Interviewer: What is the target, and where does the binder sit?

Designer: It is a DUF4911 domain-containing protein from Chitinophagaceae, possibly just one domain of it. A 70-residue helical minibinder covers a site spanning helix, strands and loops. All structures and outcomes here are computed predictions about the interface, not measurements.

Interviewer: The target sequence is: MQSANKPATTSSHTIPMDVLLDIIRILFNNSLHWQVEGINEQEGTLLVQITHHQGNPKHQKALQNIIGILGDYNYYVKGTPQNEAIDY

The starting binder is: SNKTAELLEIFEKYPDSEQEPMKELIEFFIKMFGDINKEIDEIFEEIKKTKDVSELKKLLKRLKDAIENN

A model of the two together, with the target as the first chain:
């Protein structure tokens, strides 16, 4: 059977509550498929699988936006606590 | 909780989205933000049973209203 579909790629992301709504909006606005792989109620994070088509530029841009949000958040939380992150 | 109501607004716009992840997120937000009362619990139990998109949209609106009035 020959498939006419472009290849689909699945990646896993740990998403903190603080940025979850922003990421959900990106997923819906770009018609990305996703599912919850796990919930960490104590840490307030979700493990989410996102499926995208490598040849779809809309999917690629959306995924890069999601990765950027997670990277910025991780930098904000991990290296510079909120009150110590003031840049004068 | 303002966050749970915001999540429900997102889902109202995209009722054709995958229903199981949506229900899992709603449950997570209810637990994390303490949006628990008898009315909210009863509406969410109906949401878990519902697969019809039109009915689900109505239930999501009811849940949002219940959370905002809590």
């Amino acid at each position: 059977m020959q498939s006419a579909n472009k290849p689909a790629t699945t990646s896993s992301h740990t998403i903190p509550m603080d940025v979850l709504l922003d990421i959900i909006r990106i997923l819906f606005n770009n018609s990305l498929h996703w599912q919850v792989e796990g919930i960490n109620e104590q840490e307030g994070t979700l493990l989410v699988q996102i499926t995208h088509h490598q040849g779809n530029p809309k999917h690629q841009k959306a995924l890069q936006n999601i990765i950027g949000i997670l990277g910025d958040y991780n930098y904000y939380v991990k290296g510079t606590p909120q009150n110590e992150a003031i840049d004068y | 909780s303002n966050k749970t109501a915001e999540l429900l607004e997102i889902f109202e716009k995209y009722p054709d989205s995958e229903q199981e992840p949506m229900k899992e997120l709603i449950e997570f937000f209810i637990k994390m933000f303490g949006d628990i009362n008898k009315e909210i619990d009863e509406i969410f139990e109906e949401i878990k049973k519902t697969k019809d998109v039109s009915e689900l949209k109505k239930l999501l609106k009811r849940l949002k209203d219940a959370i905002e009035n809590n």

How do they meet?

Designer: The binder's first helix lies against target L21, R25 and F28. Its second helix covers a hydrophobic patch including target M17, L20, W34 and L46, and makes polar contacts with target H33 and E41.

Interviewer: With that binder as the working design, does S17I+E18S+L25D+F28N give better affinity?

Designer: No, predicted affinity is far poorer, and the variant cannot be placed reliably. In the working design, binder L25 rests against target I24, W34 and L46, and binder F28 against target M17, I39 and L46. Burying a charge and an amide there is probably costly, though the other replacements may contribute.

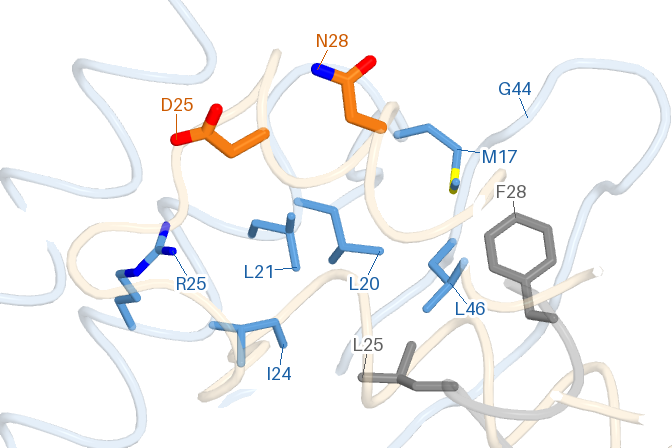
Binder F28N and L25D overlaid on the earlier pose near target M17, I24 and L46, with old side chains gray, new ones orange and target residues blue. Dashes in these pictures mark polar contacts in a single prediction; a bond that most other predictions lack is treated as absent in the text.

Interviewer: Does Y14T+L25I favour or disfavour binding?

Designer: It strongly disfavours predicted binding, leaving no dependable pose. Threonine may be too short to copy binder Y14, which touches target F28 and hydrogen-bonds to target N29. Isoleucine branches nearer the backbone than leucine and may fit binder position 25 poorly. Either could be responsible.

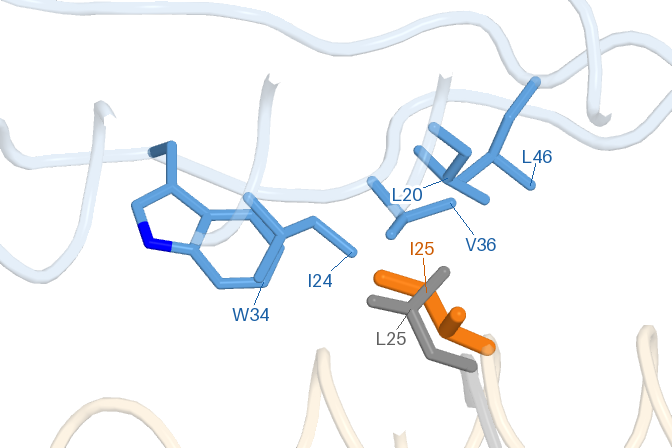
Binder L25I beside target I24, W34 and L46.

Interviewer: What is the impact of F11L on binding strength?

Designer: Predicted strength increases, and F11L enters the working design. Leucine touches target F28 as phenylalanine did, while binder I10 loses its contact with that ring. The smaller side chain may fit more comfortably, but the contacts alone don't explain the gain.

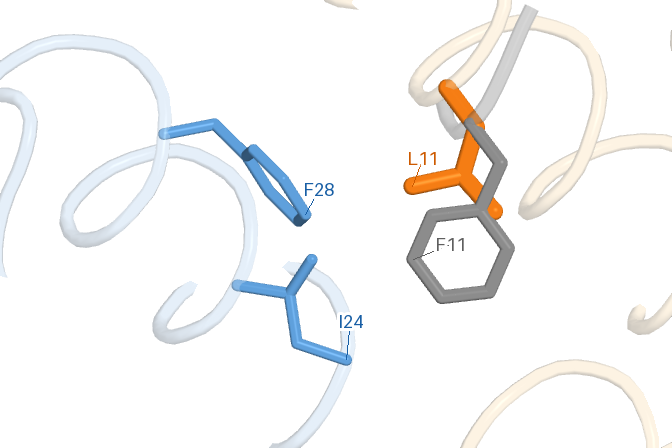
Binder F11L beside target I24 and F28.

Interviewer: Can you tell me whether M32Y damages the interface?

Designer: Yes, binding is predicted to suffer badly. Binder M32 lies against target E41, and with tyrosine no convincing complex emerges. Perhaps, in these surroundings, a rigid ring cannot settle where flexible methionine does.

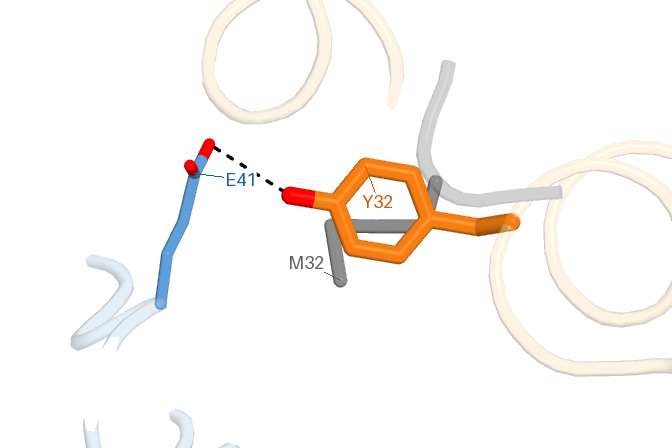
Binder M32Y beside target E41.

Interviewer: What is the net effect of K3R+L11K+E18G?

Designer: A large net loss in modelled binding, with the new contacts uncertain. Binder K3 only grazes target L21, so I suspect the other replacements more. L11K brings a charge to target F28, while E18G removes the side chain that hydrogen-bonds to target H33 and may loosen the binder's helix.

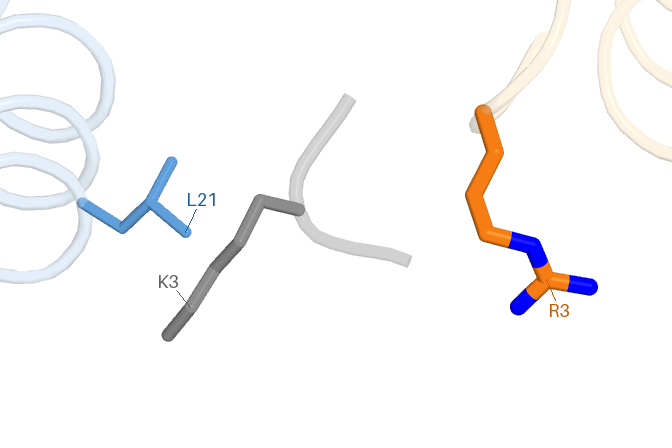
Binder K3R overlaid on the earlier pose near target L21.

Interviewer: Hypothetically, would E6M+I10D+Y14W+K31H make binding worse or better?

Designer: Far worse, by prediction, and the binder has no settled placement. The variant gives up the charged pairings of binder E6 with target R25 and binder K31 with target E41. It also puts aspartate where binder I10 meets target L21, and a larger ring by target F28. Their separate costs are unknown.

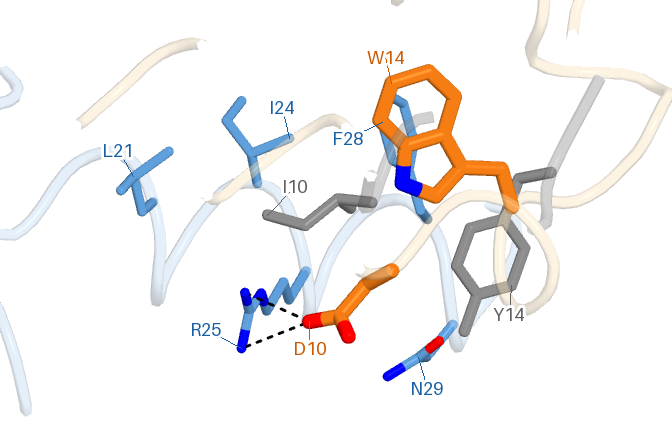
Binder Y14W and I10D near target L21, R25, F28 and N29.

Interviewer: Does E18Q give better affinity than the working design has?

Designer: Yes, better predicted affinity, so it is kept. Glutamine preserves the packing and hydrogen bond with target H33 and adds hydrogen bonds to the backbone of target L32 and W34. Its amide can donate as well as accept, whereas glutamate only accepts, which probably makes it the better partner for exposed backbone.

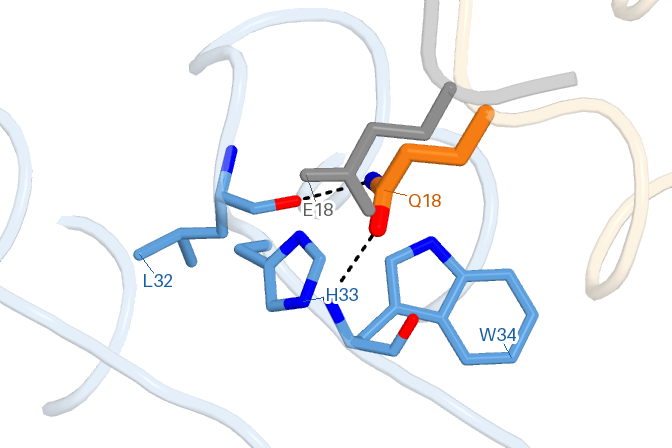
Binder E18Q beside target L32, H33 and W34.

Interviewer: Comment on whether E24I+M32Y+I67V favours or disfavours binding.

Designer: It favours binding in the model, and all three carry forward. Binder I24 offers target V36 a hydrophobic partner in place of glutamate. Binder Y32 meets target M17 and G44, whereas methionine met target E41, and binder K31 loses its salt bridge. Binder position 67 makes no lasting target contact. M32Y alone scored poorly earlier, so its effect seems to depend on its companions or on E18Q.

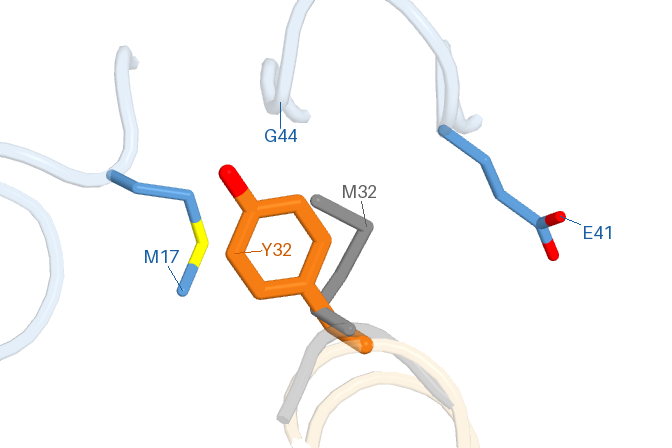
Binder M32Y near target M17, E41 and G44.

Interviewer: How does L11Q+E20N+I24N+Y32E affect binding strength?

Designer: Computed strength falls sharply, with no trustworthy pose. Binder E20 has no stable target partner, but binder L11 covers target F28, binder I24 covers target V36, and binder Y32 covers target M17 and G44. Making those side chains more polar probably strips away useful packing.

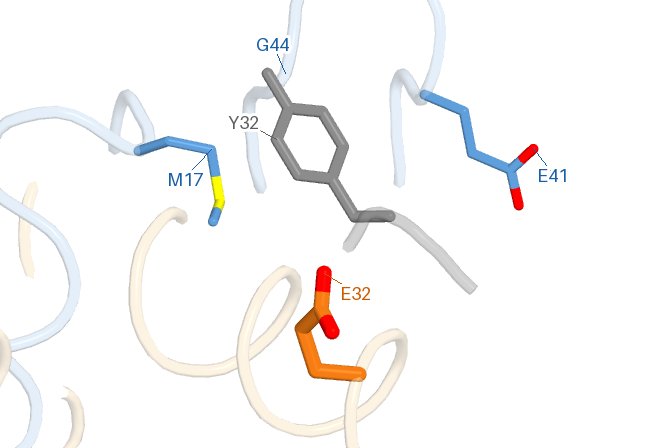
Binder Y32E overlaid on the earlier pose near target M17, E41 and G44.

Interviewer: Does E6D+F29Y+Y32F+F33A damage the interface?

Designer: Yes, predicted binding suffers greatly. Binder A33 no longer reaches target M17, binder D6 only brushes target L21, and binder K3 loses that leucine. Binder Y29 keeps most of its predecessor's partners but loses target I24, while binder F32 retains tyrosine's. Thinner hydrophobic coverage plausibly outweighs the restored salt bridge from binder K31 to target E41.

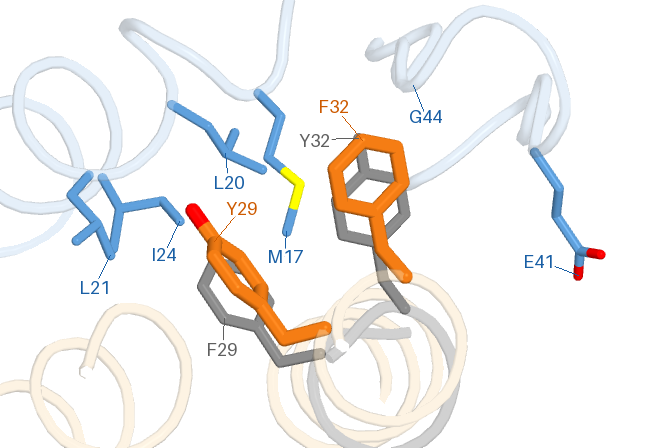
Binder F29Y and Y32F near target M17, L20, L21 and G44.

Interviewer: What is the net effect of altering the working design by Q18H?

Designer: A net loss in expected binding. Histidine lies against target H33 and W34 and hydrogen-bonds to the backbone of target L32, but lacks glutamine's bonds to target H33 and the W34 backbone. Binder K3 also slips off target L21. The ring probably cannot reproduce the flexible amide's geometry.

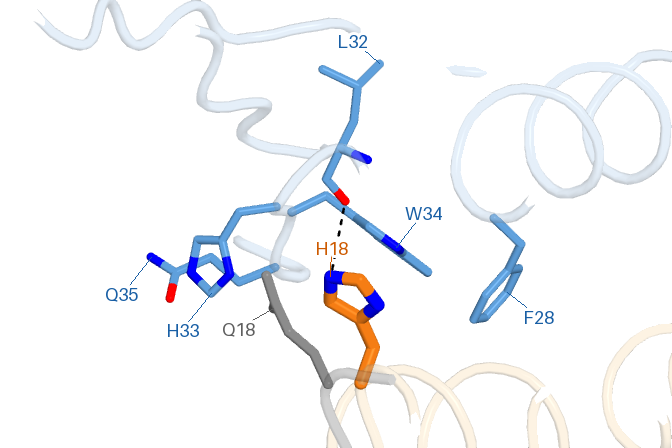
Binder Q18H beside target L32, H33 and W34.

Interviewer: Would L7V+Q18F+F28Y make the binder worse or better?

Designer: Much worse at binding, the prediction says, with its placement unresolved. Phenylalanine cannot make the side-chain hydrogen bonds of binder Q18, and L7V shortens a contact with target L21 and I24. F28Y adds a hydroxyl among target M17, L20, I39 and L46, where it may lack a partner. Any of these could matter.

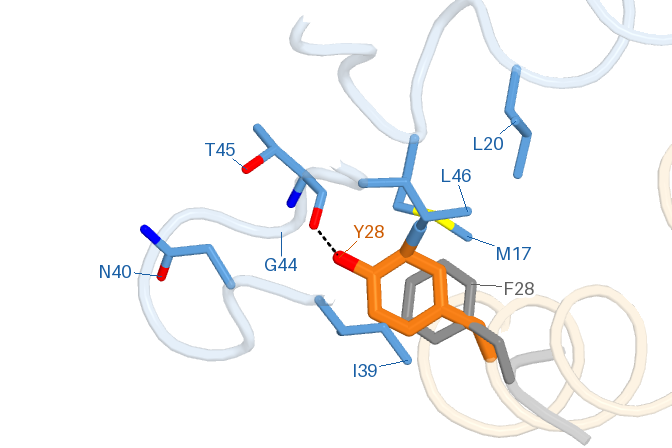
Binder F28Y among target M17, L20, I39 and L46.

Interviewer: Does Y32E alone give better affinity?

Designer: No, much poorer computed affinity. Glutamate still touches target M17 but loses target G44, and binder K3 leaves target L21. The salt bridge from binder K31 to target E41 returns without compensating. The ring's broad surface seems important here, and a negative charge near target E41 may also be unwelcome.

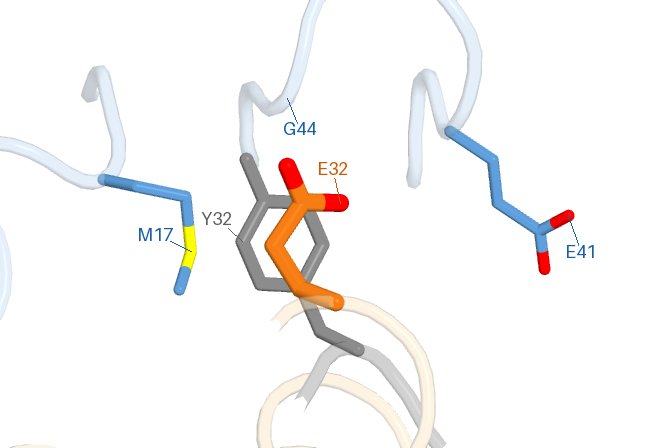
Binder Y32E near target M17, E41 and G44.

Interviewer: Is L25A+I36E favourable or unfavourable for binding?

Designer: It is predicted to be favourable, and both join the working design. Binder position 25 trades target I24 and W34 for target L20, while binder position 36 has no persistent contact. Binder I10 and K13 now meet target F28 as binder L11 leaves it. Binder I10 also releases target R25, and binder Y14 switches its hydrogen bond from target N29 to W34. Alanine may let the helices reseat, though I36E could contribute indirectly.

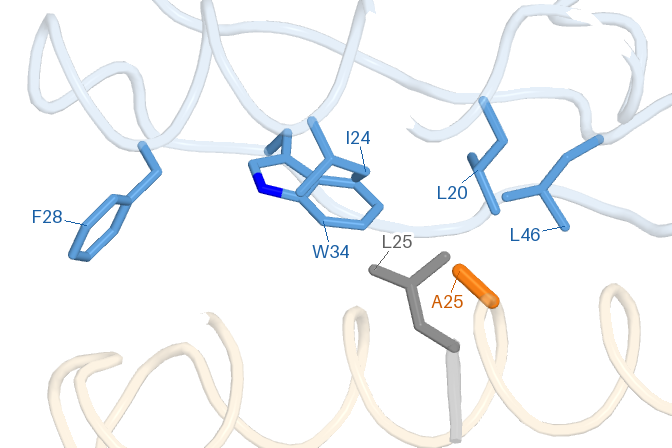
Binder L25A near target L20, I24 and W34.

Interviewer: Identify the impact of Y14S+I26A+V53A+S54K on binding strength.

Designer: Modelled strength increases, and all four are retained. Serine only skims target F28, giving up tyrosine's packing there and its hydrogen bond to target W34. The other replaced positions make no regular target contact. Binder I10 regains target R25, while binder A25 and F33 ease away from target L20 and D18, respectively. These contacts leave the improvement unexplained.

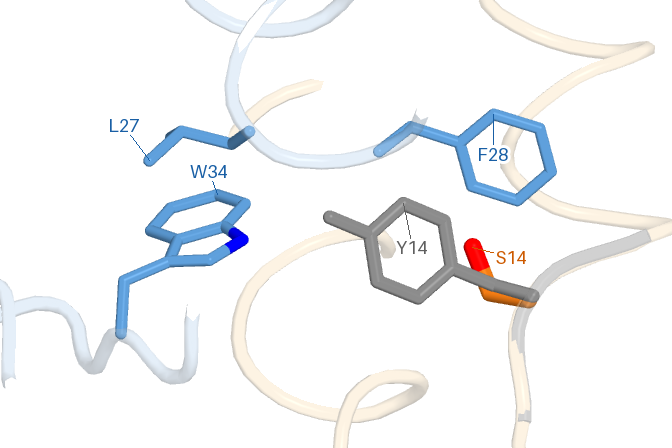
Binder Y14S near target L27, F28 and W34.

Interviewer: Can you say whether S14P+A25L+F29D harms the interface?

Designer: Yes, binding is expected to suffer severely, and no reliable arrangement appears. F29D puts a charge where a ring covers target M17 and L20, making it my main suspect. Restoring leucine at binder position 25 might also crowd the interface, and proline constrains the binder's loop.

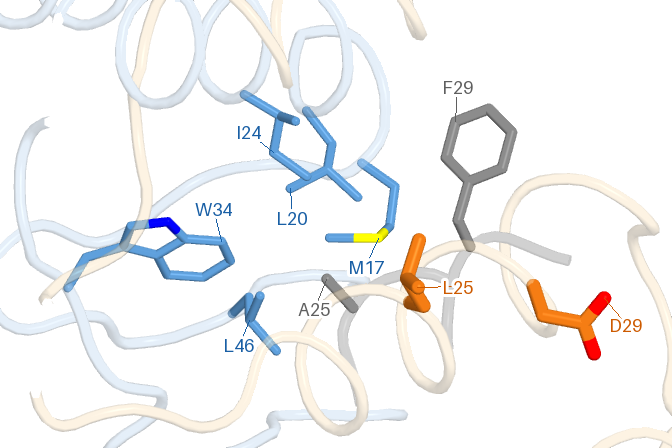
Binder A25L and F29D overlaid on the earlier pose near target M17, L20, I24 and W34.

Interviewer: What net effect does S14D+P21K+F28S have?

Designer: A large net loss in predicted binding, with the pose in doubt. Binder F28 spans target M17, I39, E41, G44 and T45, a surface serine is too small to cover. P21K also swaps a compact contact with target W34 and Q35 for a long, charged chain. Neither effect is separated from that of S14D.

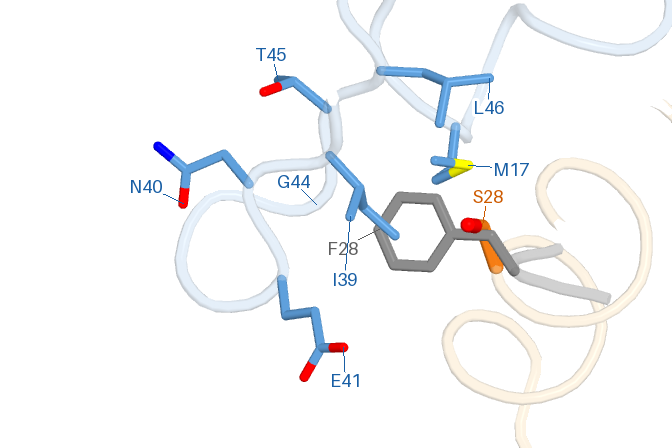
Binder F28S among target M17, I39, E41, G44 and T45.

Interviewer: Hypothetically, would K13W make binding worse or better?

Designer: Neither: predicted binding is about the same, so lysine stays. Both side chains lean on target F28. Lysine's hydrocarbon stem may already supply what that contact needs.

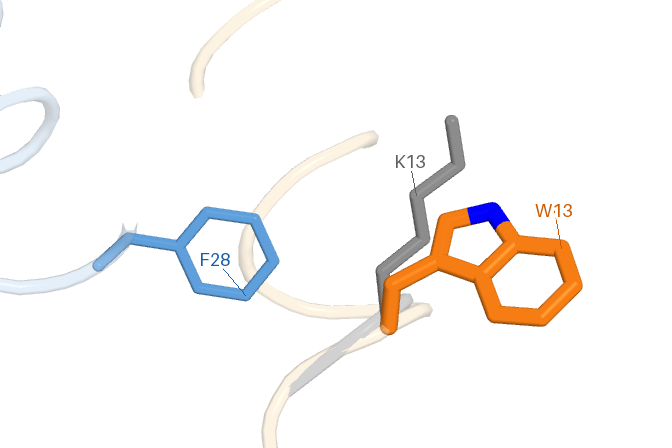
Binder K13W beside target F28.

Interviewer: Which design is best overall?

Designer: The one carrying F11L+Y14S+E18Q+E24I+L25A+I26A+M32Y+I36E+V53A+S54K+I67V. Its predicted binding is far better than the starting binder's, and its interface is modelled with confidence.

Its sequence is: SNKTAELLEILEKSPDSQQEPMKIAAEFFIKYFGDENKEIDEIFEEIKKTKDAKELKKLLKRLKDAVENN

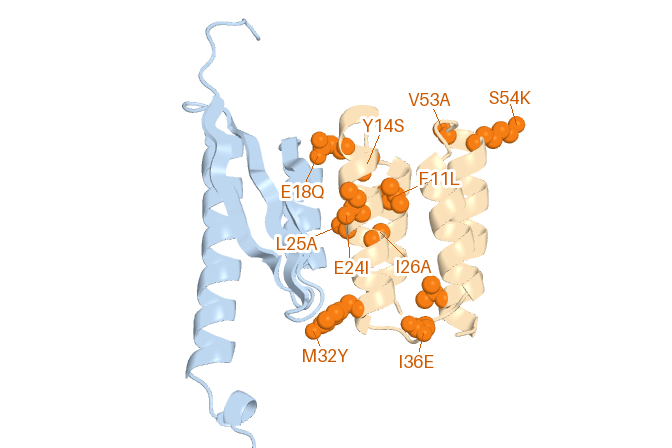
The whole final complex, with the target pale blue, the binder pale orange and side chains that differ from the start as orange spheres.

Interviewer: What does this target want from a binder?

Designer: The predictions favour broad hydrophobic coverage with a well-placed amide. Aromatic side chains at binder positions 28, 29, 32 and 33 gather around target M17, although tyrosine's value at 32 depends on the surrounding sequence. Binder L7 and I10 cover the target helix along L21, I24 and F28, beside a salt bridge from binder E6 to target R25. Binder P21, M22 and I24 cover the target strand from W34 to V36. At binder position 18, glutamine is favoured over glutamate or histidine, hydrogen-bonding to target H33 and W34.

Extra bulk is not always rewarded. Leucine is favoured over phenylalanine at binder position 11, the best design has small residues at 14 and 25, and tryptophan adds nothing evident at 13. The predictions argue against glutamate at binder position 32, even with a salt bridge regained nearby. They also discourage charged or small polar side chains at binder positions 10, 28 and 29, though that evidence comes only from combined replacements.